# Side-chain changes in a minibinder against a DUF192 protein

The target is a DUF192 domain-containing protein from Pseudomonadota.

Target sequence: MLRILAAAALTLLAPPCSRGDAGAAEGAGTAKRVTLTIAGPKGSHEFRVEVAATADAQERGLMFRTDIPKDGGMLFAPYPPDGGPPKPAILWMKNTPSPLDILFIRPDHTIARIAENTVPFSETPIPSGEAVAAVLEINGGRANELGIDEGGKVTWESGPGESKAG

Starting binder: MIIEPNPAEREVMYGRLFAEGKRAMDRVRASGLSDAEKARRLDHLKGKLARYAAGARELGAYIVSQEILDFLKRV

All structures and changes in binding described here are computed predictions, not laboratory observations.

## The N-terminal loop and helix 2

Round 1. What does I3L + R51I + L59M do to the starting binder?

Prediction: Affinity is predicted to fall sharply, so the starting binder remains the reference, the design to beat. There, binder I3 lies against target I90, L91, W92 and P125. On helix 2, R51 forms a salt bridge with target E130, and L59 rests on target P88 and I90. The variant cannot be placed reliably on the target, so its contacts are unknown and no single mutation can be blamed.

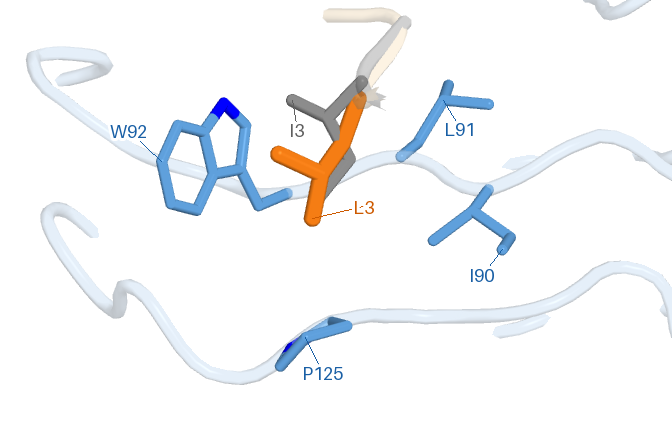
Binder I3L, with the old side chain in gray, the new one in orange, and target I90, L91, W92 and P125 in blue. Only one of the repeated predictions is pictured each time, with dashes for its possible hydrogen bonds; the description keeps to bonds found in a majority of the models.

Round 2. How does M1Q + D35S + G55A compare?

Prediction: Predicted affinity rises, and this becomes the reference. Binder Q1 keeps methionine's contacts with target E59, M63, W92 and K94, including the backbone hydrogen bond to W92, and adds R60. The new methyl group of binder A55 meets target P88 and E130, where glycine made little contact. Position 35 has no lasting contact in either form. The added packing may help, but the mutations share the credit.

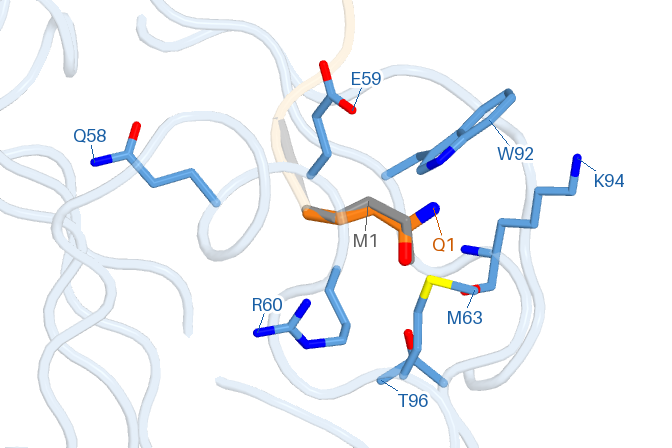
Binder M1Q among target E59, R60, M63, W92 and K94.

Round 3. What about E58W alone?

Prediction: This is expected to hurt. Binder E58 sits against target P88, and tryptophan touches both P88 and K87. The contacts do not explain the loss, though the bulky ring may be awkward to fit beside this target loop.

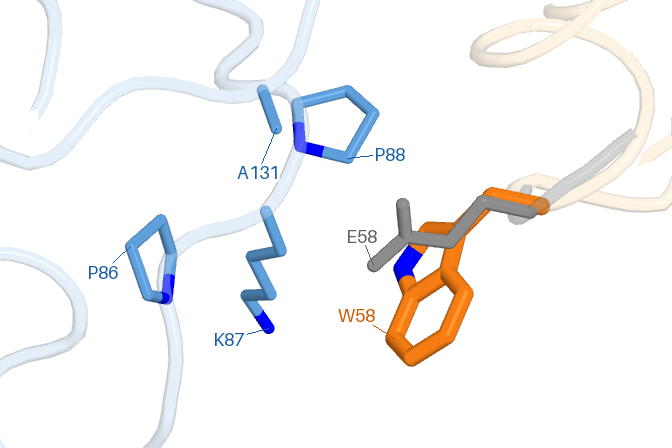
Binder E58W beside target P86, K87, P88 and A131.

Round 4. What follows from Q1M + L17G + R51A?

Prediction: Predicted affinity falls steeply, and no dependable binding arrangement emerges. Q1M restores the starting residue, L17G removes the helix 1 side chain that covers target P127, and R51A removes the charge paired with target E130. Glycine also tends to destabilize helices, so both the fold and the interface may suffer.

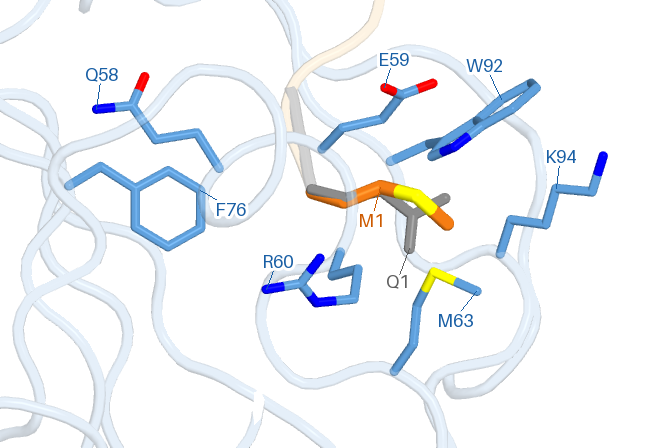
Binder Q1M with target E59, R60, M63, W92 and K94.

Round 5. Does E58Q make a difference?

Prediction: Expected affinity is essentially unchanged, and the reference keeps E58. The binder's glutamine still meets target P88, and it adds contact with K87 and a hydrogen bond to the backbone of P86. The negative charge therefore seems dispensable. A new surface hydrogen bond often gains little because it replaces one with water.

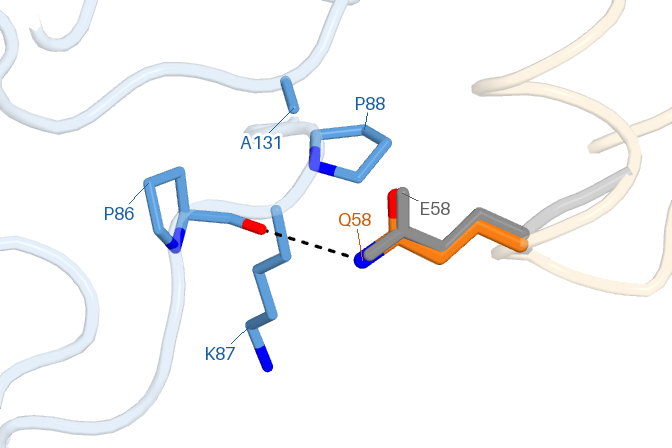
Binder E58Q next to target P86, K87, P88 and A131.

Round 6. How does I3L + H44T + R51S fare?

Prediction: Modelled affinity falls. Binder L3 keeps the backbone hydrogen bond to target I90 but no longer reaches L91. Binder S51 is too short and uncharged to replace the salt bridge with target E130, and T44 gives up a marginal contact with target E150. The salt bridge from binder E4 to target K87 also disappears. Any of these losses could contribute.

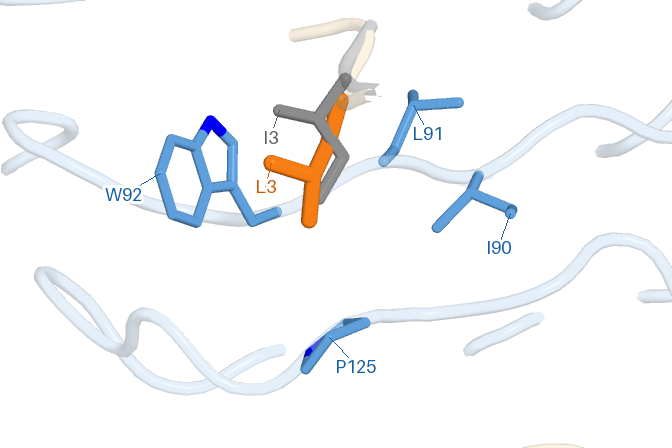
Binder I3L against target I90, L91, W92 and P125.

Round 7. What happens with A55M?

Prediction: It is expected to hurt badly. Methionine touches target P88 and E130 just as alanine does, but the binder's N-terminus loses backbone hydrogen bonds, from Q1 to target W92 and from I2 to target Q58. Position 55 probably has little room, so a long side chain may shift the whole binder and loosen the loop.

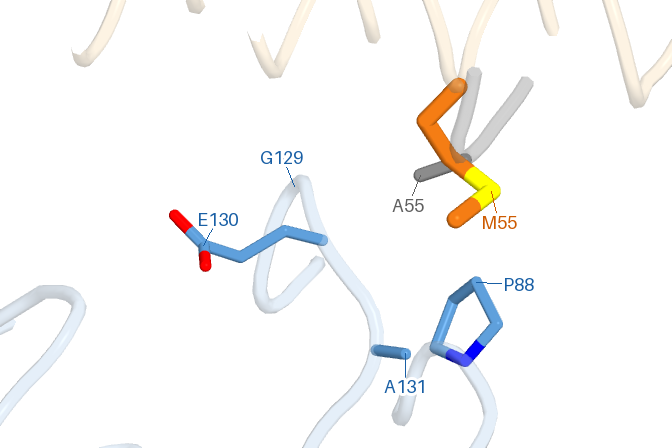
Binder A55M facing target P88, G129, E130 and A131.

## The two helices and the adjoining loop

Round 8. What is the effect of E4V + Y14E + K48M?

Prediction: Computed affinity falls a long way, and the variant has no trustworthy placement. In the reference, binder E4 and K48 form salt bridges with target K87 and E150, respectively. Binder Y14 lies over target P127 and G129 and hydrogen-bonds to the G129 backbone. The mutations remove both charges and the aromatic ring together, so their costs cannot be separated.

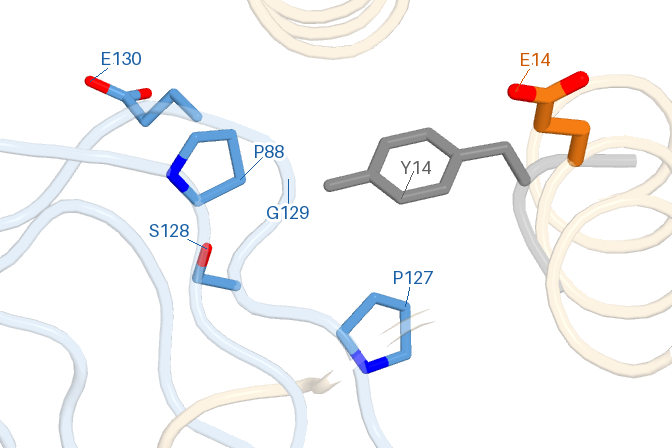
Binder Y14E, laid onto the reference pose, near target P127, S128, G129 and E130.

Round 9. Where does Q1H + M13L + K48E lead?

Prediction: A large fall in affinity is predicted. Binder H1 actually gains contacts, including target G61 and F76. However, binder L13 loses target P127, and binder Y14 loses its hold on target G129. K48E also replaces the salt-bridge partner of target E150 with a like charge, which may repel it. The extra contacts at the tip apparently cannot make up for the rest.

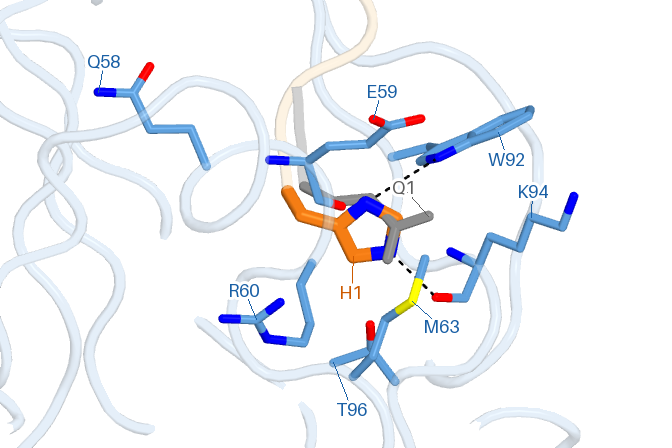
Binder Q1H surrounded by target E59, R60, M63, W92 and K94.

Round 10. What comes of P5L + R51K + A55G?

Prediction: The combination is expected to help, and it becomes the reference. Binder L5 keeps proline's contact with target I90 and extends to P125. Binder K51 still lies against target E130, near the like-charged R106, but lacks arginine's salt bridge, while G55 only grazes the target. Elsewhere, binder H44 gains a hydrogen bond to target E150, and binder L59 meets target I90. Fuller coverage of the nonpolar patch around I90 may outweigh the losses.

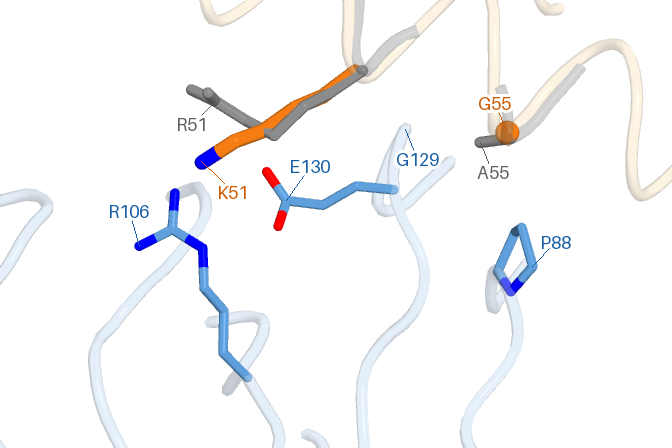
Binder R51K + A55G with target P88, R106, G129 and E130.

Round 11. How does the binder respond to E4K + M13F + L17S?

Prediction: Predicted affinity falls heavily, with no credible bound structure to inspect. In the reference, binder M13 spans target I90, P125 and P127, and binder L17 also covers P127. A rigid phenylalanine might crowd this patch, and a small polar serine would cover it poorly. E4K may also bring a positive charge near target K87.

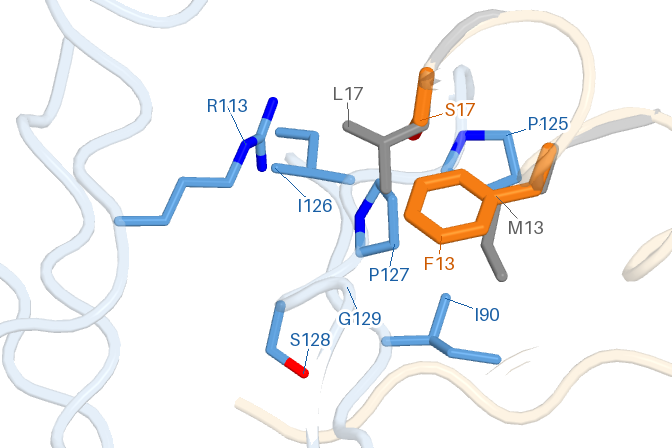
Binder M13F + L17S, overlaid on the reference pose, with target I90, R113, P125 and P127.

Round 12. What does I2A + R16M + L17M change?

Prediction: This set is expected to hurt greatly. Binder A2 retains the backbone hydrogen bond to target Q58 but loses isoleucine's contacts with F76, Y79 and L91. Position 16 has little contact before or after, and binder M17 still covers target P127. Vacating the hydrophobic site at position 2 is a plausible cause, although the salt bridge from binder E20 to target R113 is lost too.

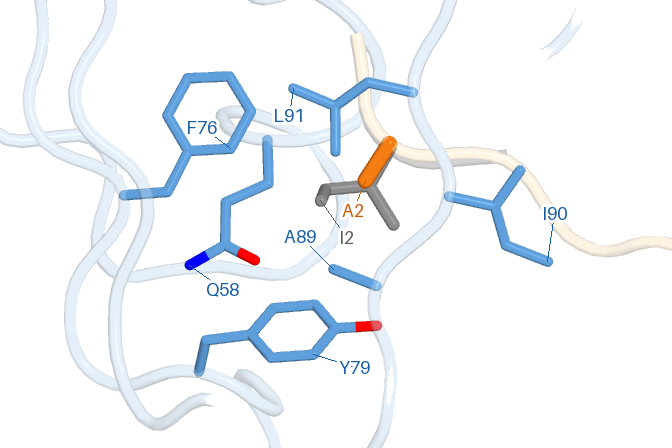
Binder I2A beside target Q58, F76, Y79 and L91.

Round 13. And L17F + Y52R + E58S?

Prediction: Modelled affinity falls far below that of the reference. Binder F17 reaches beyond target P127 to R113 and G129, while nearby binder Y14 loses its packing and hydrogen bond at G129. Binder R52 and S58 only brush target G129 and P88, where their predecessors sat snugly. The new ring may displace Y14, but weaker contact from helix 2 could matter as much.

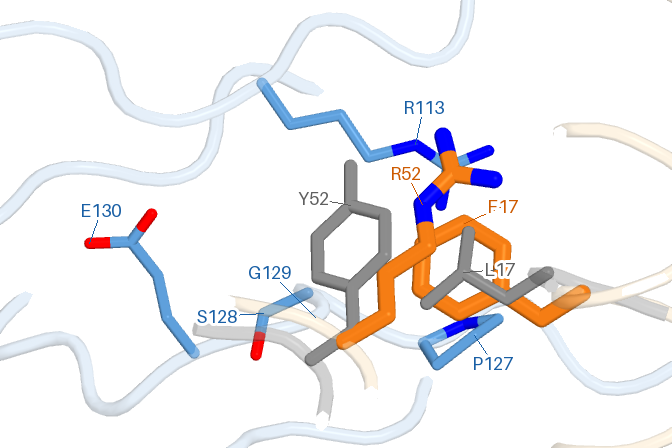
Binder L17F + Y52R around target R113, P127, G129 and E130.

Round 14. What does M13A do by itself?

Prediction: Computed affinity rises, and A13 is carried into the reference. Alanine gives up target I90 and P125 but keeps P127. Meanwhile, binder Y14 gains contact with target P127, and binder R16 with target T124. The smaller, helix-friendly residue may let helix 1 settle more comfortably, particularly since binder L5 already covers I90 and P125.

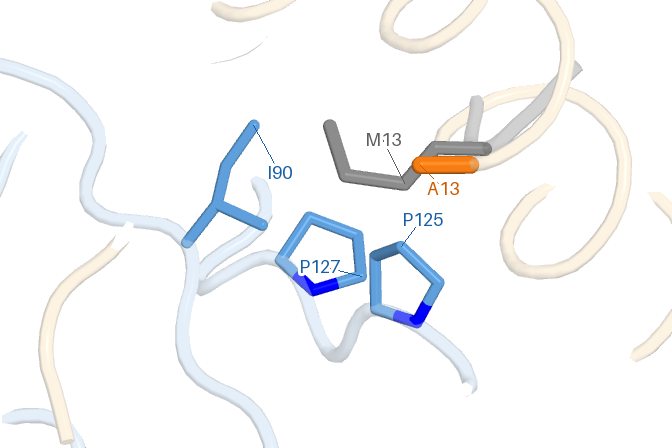
Binder M13A opposite target I90, P125 and P127.

## Around target P88 and I90

Round 15. How does I2T + I3A + A56M turn out?

Prediction: Predicted affinity falls sharply. Binder T2 adds hydrogen bonds to the backbone of target Q58 and E59 but loses Y79 and L91. Binder A3 keeps its backbone bond to target I90 but loses L91 and P125, and binder M56 finds no stable partner. Binder Q1 also loses its packing against target W92. This suggests that backbone pairing needs the support of substantial nonpolar side chains.

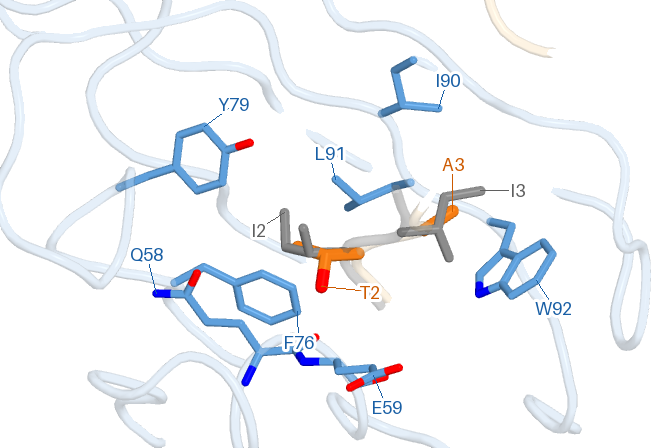
Binder I2T + I3A with target Q58, F76, Y79, I90, L91 and W92.

Round 16. What is the result of L59F?

Prediction: The mutation is expected to hurt. Leucine and phenylalanine both rest on target P88 and I90, so the contacts leave the difference unexplained. The flat, larger ring may simply fit this surface less well.

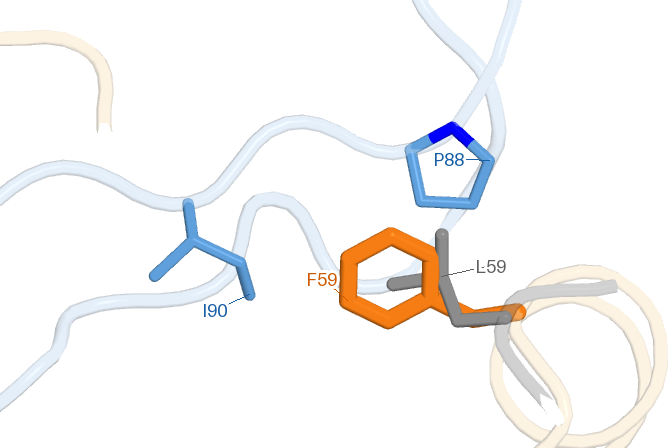
Binder L59F against target P88 and I90.

Round 17. What does G55A do on its own?

Prediction: Expected affinity holds about level, so the reference keeps glycine. Alanine meets target P88 and E130, and binder K51 gains a salt bridge with E130, but binder L59 loses target I90. These changes may cancel. The result also cautions against crediting G55A for round 2, although the surrounding sequence differs.

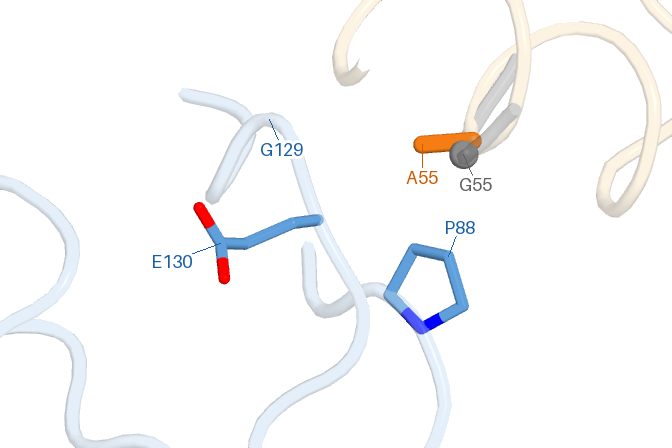
Binder G55A near target P88, G129 and E130.

## The interface as a whole

The best design overall comes from round 14. It differs from the start by M1Q + P5L + M13A + D35S + R51K, and its predicted affinity is much higher.

Final binder: QIIELNPAEREVAYGRLFAEGKRAMDRVRASGLSSAEKARRLDHLKGKLAKYAAGARELGAYIVSQEILDFLKRV

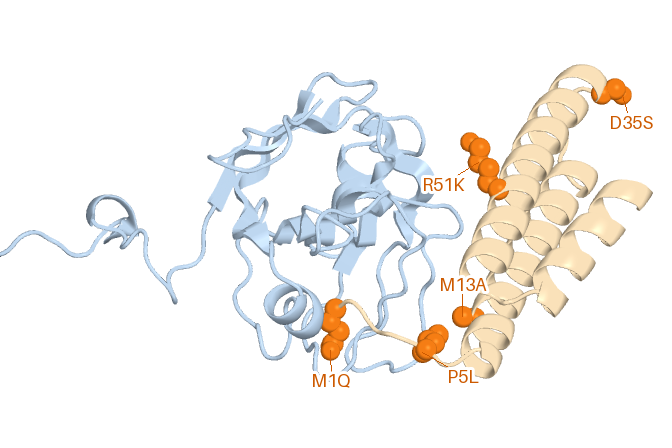
The final complex, with the target in pale blue, the binder in pale orange and side chains that differ from the start as orange spheres.

What does this target want from a binder?

The predictions favor an N-terminal loop whose backbone pairs with target Q58, I90 and W92. Glutamine suits binder position 1, and isoleucines at 2 and 3 supply nonpolar bulk against target F76, Y79, L91 and W92. Leucine at 5 extends that coverage over target I90 and P125.

On binder helix 1, they favor a small alanine at 13, with tyrosine at 14 and leucine at 17, all gathered around target P127. Binder E20 pairs with target R113. On helix 2, the preferred designs keep positive side chains at 48 and 51, facing target E150 and E130, and tyrosine at 52 against target G129. Position 55 takes glycine or alanine, 58 takes glutamate or glutamine, and 59 prefers leucine.

The clearest predicted penalties, each from a single mutation, come from added bulk: methionine at 55, tryptophan at 58 and phenylalanine at 59. Less directly, because the mutations come in groups, the predictions also argue against trimming binder positions 2, 3 or 17, replacing Y14, or removing the positive charges at 48 and 51.